# Nanobody variants against UPF0250 protein PG1C_00135

The target was the bacterial UPF0250 protein PG1C_00135.

Target sequence: MDKPTLIDFPCDFPLKIMGAHADDFAQTIASVVIKHAPEFDAATMTMRPSRAGNYLALTCTVRATSQTQLDALYLELGAHPMVKVVL

Starting nanobody, numbered sequentially along the chain: QLQLVESGGGLVQAGGSLRLSCTASGSARAMGWFRQGPGKEREFVASISWSDGVTYYADSVKGRFTISRDNAKNTLYLQMNSLKSEDTAVYYCAALVERPGGYAEIHWGKGTRVTVSS

Backbone model:
């Protein structure tokens, strides 16, 4: 049974980022996340290759404090040349 | 397809001011400005959440640039004051759109050139 997620701030918000299969992808994305969420601990980030191996999929769980913070983060991540998709 | 049309770019002397506009053909969750200077990577400048109008700025422009919106005109603005030569760039309007399936998509304008002369 799936538990409904509360969408009140502050909350722990799981961002999913898919992008370049490159050695520095996770480190680069973590630096962008920390810019918007300075308390983000990169050690908590998970990473897996896509089924075909063409992309890496990251999950960054951030403590989101406002819709504005999330929107700014989504904009910067989505504009990043290494990023294909942000969920 | 969301269309974004920027205007307001031009040549301005250092210390001067310029106001950029970006009109969107539809709804966005957030909008923002990016810029790309000569020989540099595209960088974030500022964003605004469309629902509540709360803003976020890159450190390099805080206190000099003001992002704002006009919901009735579906238009994003960037007021740029105290311009410096390092602000010389093509400025791009960007819109964050949430698509069916939950993923975020970025739509881009064609850009407007700002040249700051000394």

All structures and effects on binding were computed, not measured.

## CDR3

The first variant combined L96→W + Y103→M in the binder's CDR3. The starting design could not be placed reliably on the target, so neither original residue had known contacts. The pair ranked lower than the start, which remained the incumbent. The variant had no dependable pose either, leaving no contacts to explain the result.

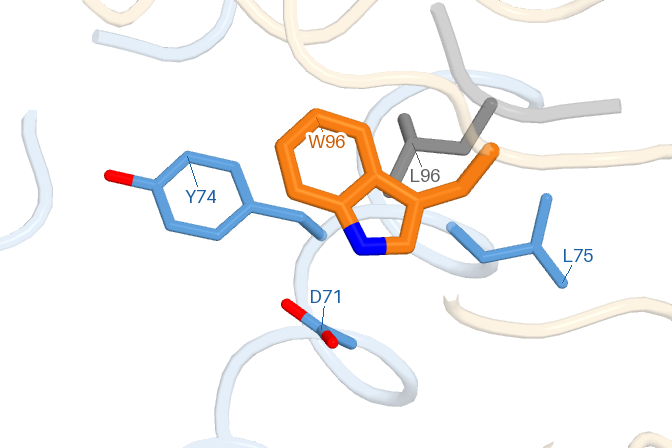
L96→W is shown with target D71, Y74 and L75, with the old side chain in gray, the new one in orange and target residues in blue. Here and below, any dashes link polar atoms that lie close in one sampled model; the description keeps to bonds found in a majority of the models.

Y103→M was then made alone, with the tyrosine's partners still unknown. Predicted binding was essentially unchanged, and the start was retained. The pose stayed uncertain, but the comparison suggested that the bulky tryptophan at binder position 96 had caused the preceding loss.

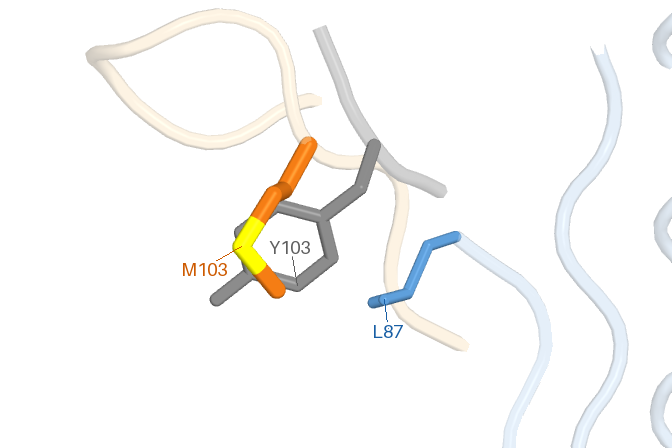
Y103→M is shown near target L87, with the old binder laid onto the new pose.

E98→F exchanged an acidic CDR3 residue, also without assignable contacts, for an aromatic one. Predicted affinity rose, and this variant became the incumbent. The complex was now modelled with confidence, with binder F98 against target Y74. A phenyl ring probably suited that aromatic surface better than a carboxylate, which is costly to remove from water.

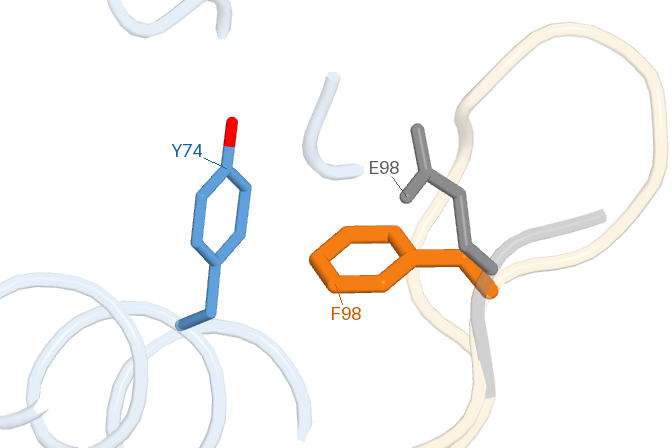
E98→F is shown beside target Y74.

## CDR1 and the CDR3 backbone

In CDR1, R29→S removed an arginine that lay against target D71 and formed a salt bridge with it. The variant ranked about level with the incumbent and was not kept. Binder S29 contacted target M1 instead. The salt bridge may have contributed little overall, as is common when water competes for both charges.

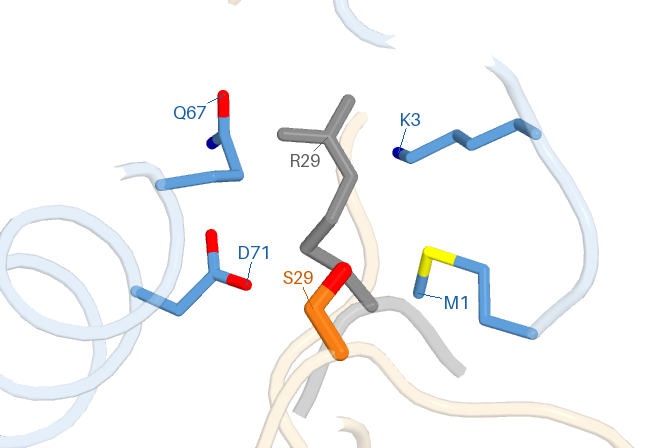
R29→S is shown with target M1, K3, Q67 and D71.

A104→M enlarged a CDR3 residue whose backbone was hydrogen-bonded to the backbone of V86, in a target strand. The substitution was predicted to impair binding and was dropped. Binder M104 reached target Y74, but the backbone bond was gone. Accommodating the longer side chain probably pulled the loop away from the strand.

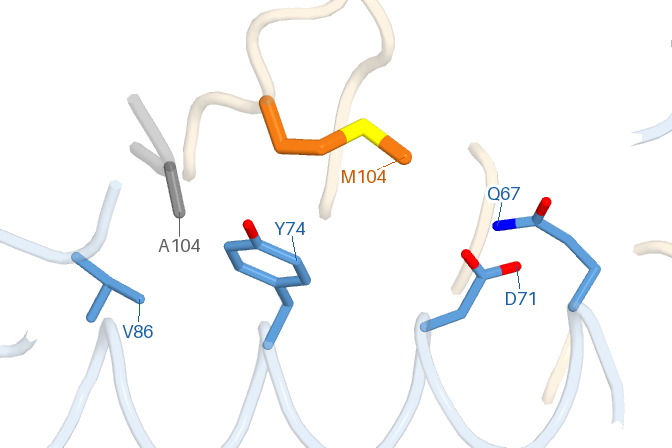
A104→M is shown among target Q67, D71, Y74 and V86.

## The CDR2 region and CDR3

D52→S + V54→N altered two CDR2 residues that met T68 in a target helix, D52 through a hydrogen bond and V54 through packing. Predicted binding was greatly improved, and both substitutions joined F98 in the incumbent.

Binder S52 only grazed target T68, while N54 still rested on it. Elsewhere, binder S49 traded its packing on T68 for a hydrogen bond to target D71, and binder Y56 gained one to target H36. The loop may have settled into a better position, perhaps helped by losing a negative charge near an acidic helix. Neither substitution was tested alone, so the credit belonged to the pair.

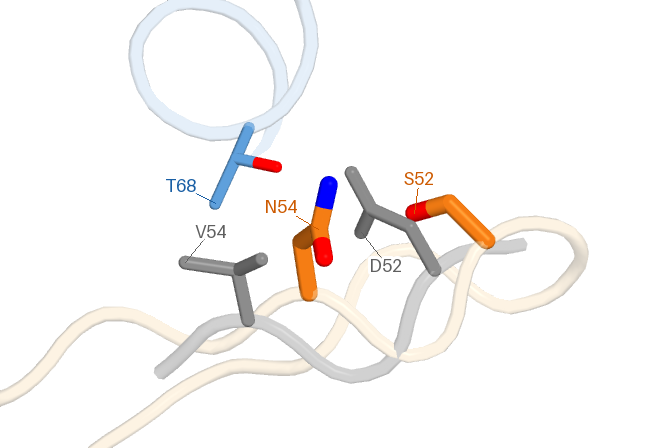
D52→S + V54→N is shown around target T68.

The next variant carried L96→V + G102→S in CDR3. Binder L96 had nestled against target D71, Y74 and L75, while G102 had brushed target K3, V86 and L87. The predicted effect was strongly negative, and the incumbent stood. No reliable pose remained. Valine may have been too short to fill the leucine's place, or the loop may have needed glycine's flexibility, but this variant could not separate the two.

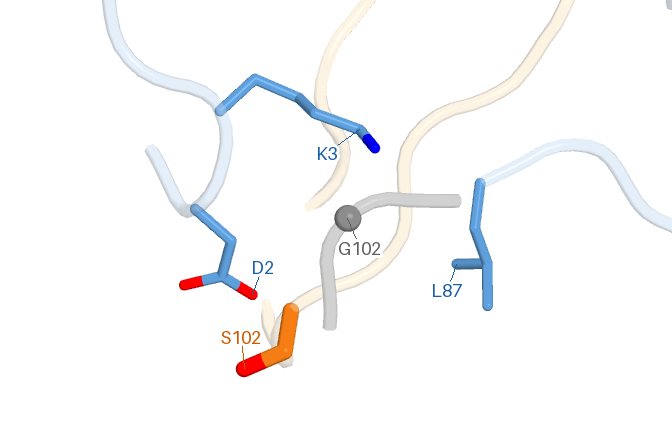
G102→S is shown with target D2, K3 and L87, with the variant laid onto the earlier design's pose.

S47→T added a methyl group at the edge of CDR2, where the serine sat against target A72. This variant ranked far lower and was discarded. Binder T47 still touched A72, while binder F98 lost a contact with target K3. These small changes did not explain so large a drop, although a branched side chain may have crowded a close fit.

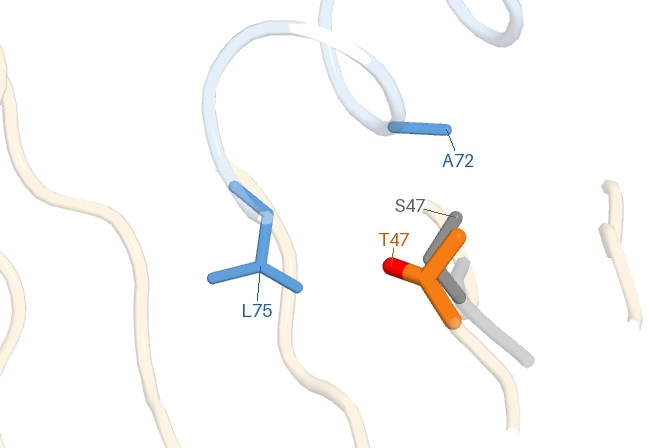
S47→T is shown next to target A72 and L75.

## Side chains of CDR1 and CDR3

R29→S was tried again on the current incumbent, where the arginine touched target Q67 as well as its salt-bridge partner D71. Predicted affinity hardly moved, and arginine stayed. Binder S29 made only slight contact with D71, again suggesting that the charge pair was dispensable. The contact between binder F98 and target K3 disappeared here too, so its loss alone was unlikely to explain the S47→T result.

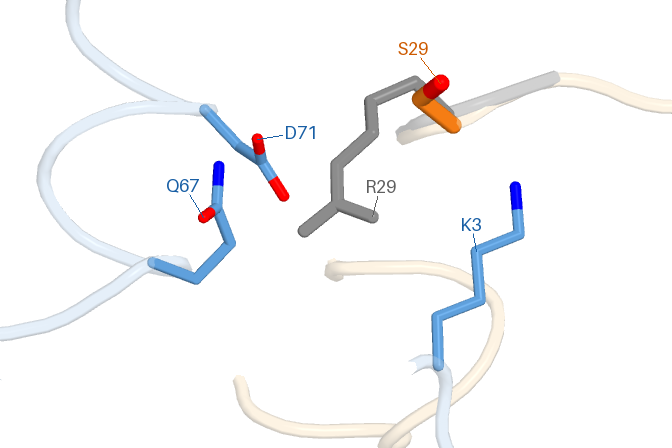
R29→S is shown with target K3, Q67 and D71.

Y103→I replaced the CDR3 tyrosine that lay across the target's strand residues V85 and L87. The predicted effect was neutral, so the substitution was not carried forward. Binder I103 touched only L87, while neighbouring A104 gained packing against target Y74 and V86. The gains may have offset the loss, and the aromatic ring appeared unnecessary.

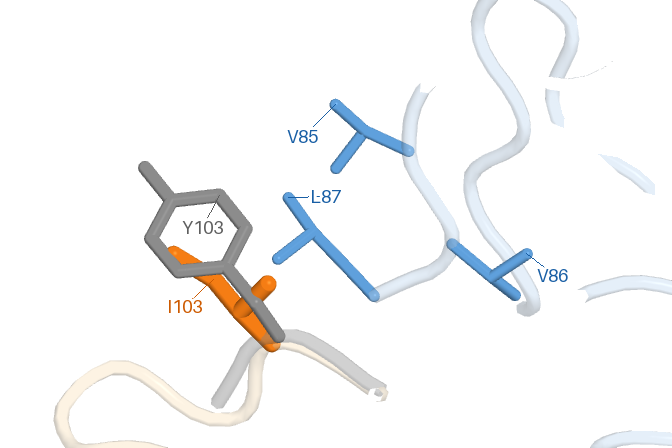
Y103→I is shown along target V85, V86 and L87.

## CDR2 and CDR1 at the target helix

S49→T added a methyl group to the CDR2 serine that hydrogen-bonded to target D71. The variant ranked higher and became the incumbent. Binder T49 bonded to both T68 and D71 of the target, and binder A104 picked up contacts with target Y74 and V86. Threonine kept the hydroxyl, and its branch plausibly held that group where it could serve both partners.

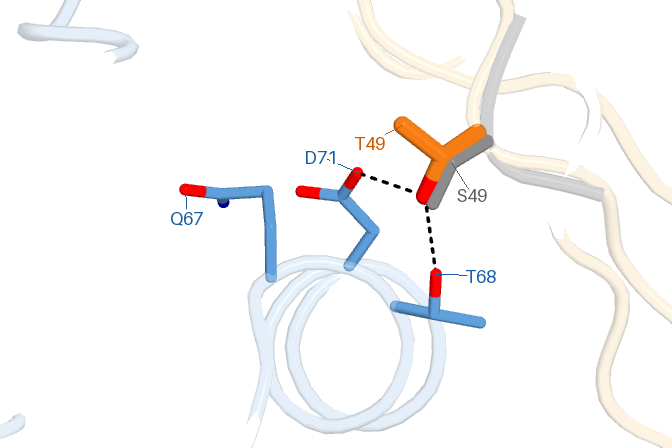
S49→T is shown with target Q67, T68 and D71.

T49→H then put an imidazole ring in place of the side chain that linked target T68 and D71. Predicted affinity fell sharply, and threonine was retained. Binder H49 leaned on target Q67 and made neither hydrogen bond. Binder R29 also lost its packing on Q67, and binder A104 its packing on target Y74. Histidine was probably too large for a site that suited a compact hydroxyl-bearing residue.

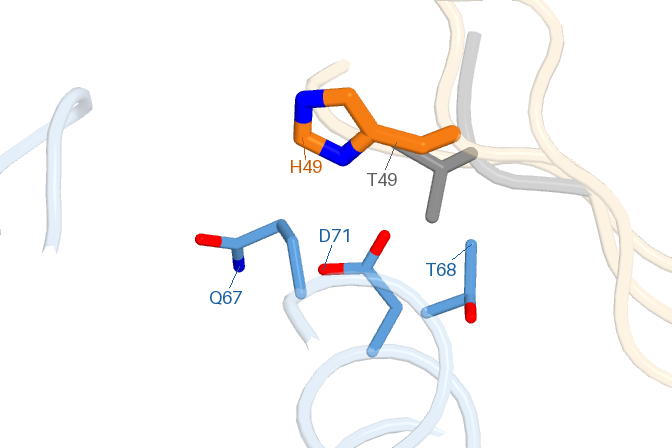
T49→H is shown beside target Q67, T68 and D71.

In CDR1, A30→N introduced an amide where the alanine had rested on target D71. Predicted binding was greatly reduced, and the incumbent was unchanged. The variant could not be positioned with confidence, so its contacts were unknown. There may have been too little room against the helix for a larger, polar group.

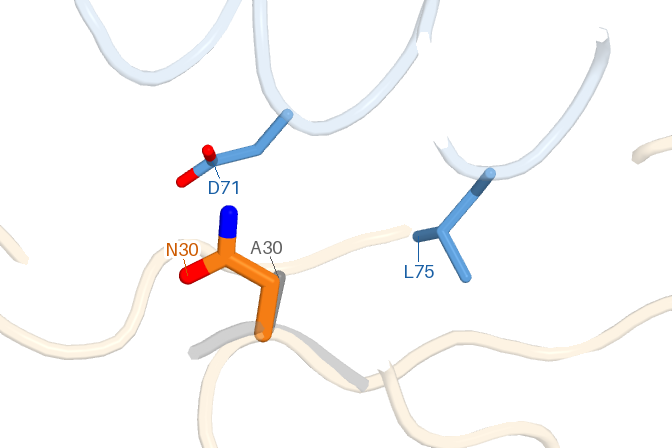
A30→N is shown near target D71 and L75, with the variant laid onto the earlier design's pose.

## Aliphatic and aromatic contacts on the target helices

L96→I changed the shape, but not the size, of the CDR3 residue seated against target D71, Y74 and L75. It ranked far below the incumbent and was set aside. Binder I96 kept Y74 and L75 but lost D71, and binder A104 no longer packed against target Y74 or V86. Branching closer to the backbone probably disturbed the loop's fit. The valine tried earlier branched in the same way, although it had come with a second substitution.

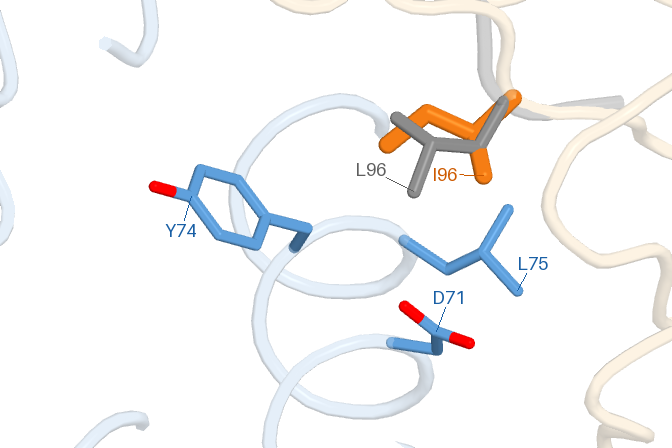
L96→I is shown against target D71, Y74 and L75.

Y56→F removed the hydroxyl from a tyrosine just past the CDR2 loop, which had hydrogen-bonded to target H36 and packed against H36 and A72. The substitution was predicted to impair binding severely and was not adopted. No trustworthy pose emerged. Because the ring was preserved, the missing hydrogen bond was the likeliest cause.

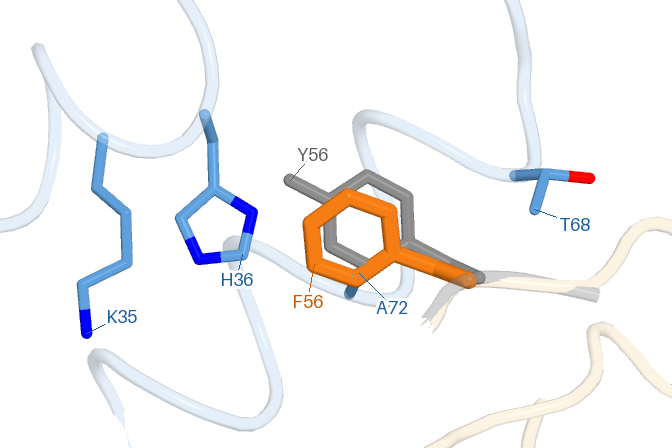
Y56→F is shown with target K35, H36, T68 and A72, with the variant laid onto the earlier design's pose.

I106→L shifted the branch of a residue at the end of CDR3 that contacted target L75 and G78. Predicted binding was about the same, and isoleucine stayed. Binder L106 kept both contacts and also reached target A79. Unlike binder position 96, this site seemed to accept either hydrophobic shape.

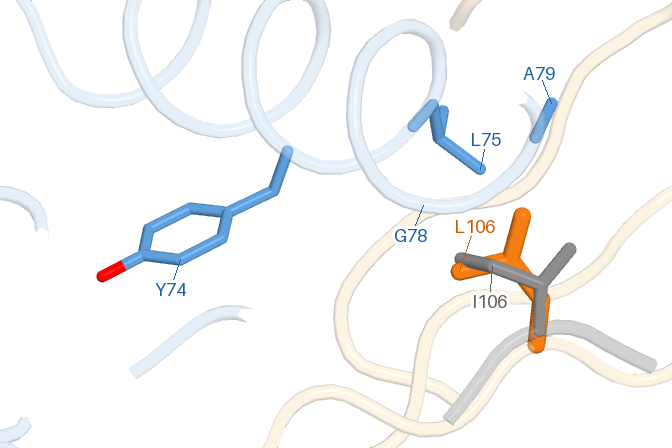
I106→L is shown with target Y74, L75, G78 and A79.

## The whole interface

The best design carried S49→T + D52→S + V54→N + E98→F. It ranked far higher than the start and had a confidently predicted interface.

Final sequence: QLQLVESGGGLVQAGGSLRLSCTASGSARAMGWFRQGPGKEREFVASITWSSGNTYYADSVKGRFTISRDNAKNTLYLQMNSLKSEDTAVYYCAALVFRPGGYAEIHWGKGTRVTVSS

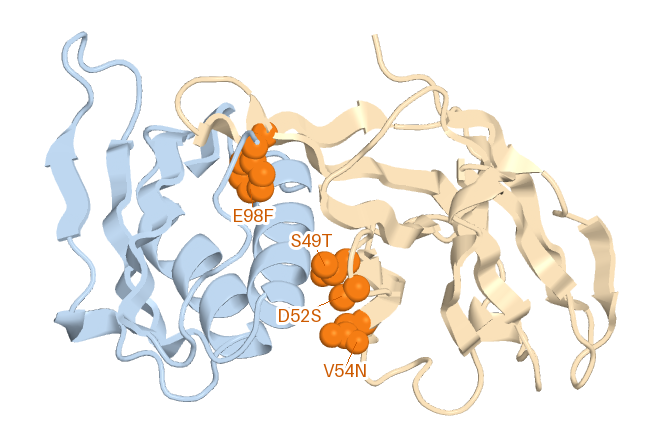
The final complex is shown with the target in pale blue, the binder in pale orange and the side chains that differ from the start as orange spheres.

The predictions favored a binder that met the target's helical stretch from Q67 to A79 with polar groups at one end and hydrophobic groups at the other. At the polar end, they preferred threonine at binder position 49, bonded to target T68 and D71, and tyrosine at 56, bonded to nearby target H36. Binder S52 and N54 were favored as a pair.

Around target Y74 and L75, the preferred binder residues were leucine at 96 and phenylalanine at 98, with either isoleucine or leucine at 106. A small alanine at 104 allowed the backbone bond to target V86. The binder's framework residues F34, R42, F44 and W108 covered target L75, E76 and A79 between them, but were never varied.

Binder positions 29 and 103 tolerated the replacements tested singly. The predictions argued against enlarging binder A30, S47 or A104, placing histidine at 49, replacing L96 even with its isomer, returning to glutamate at 98, or removing the hydroxyl of Y56.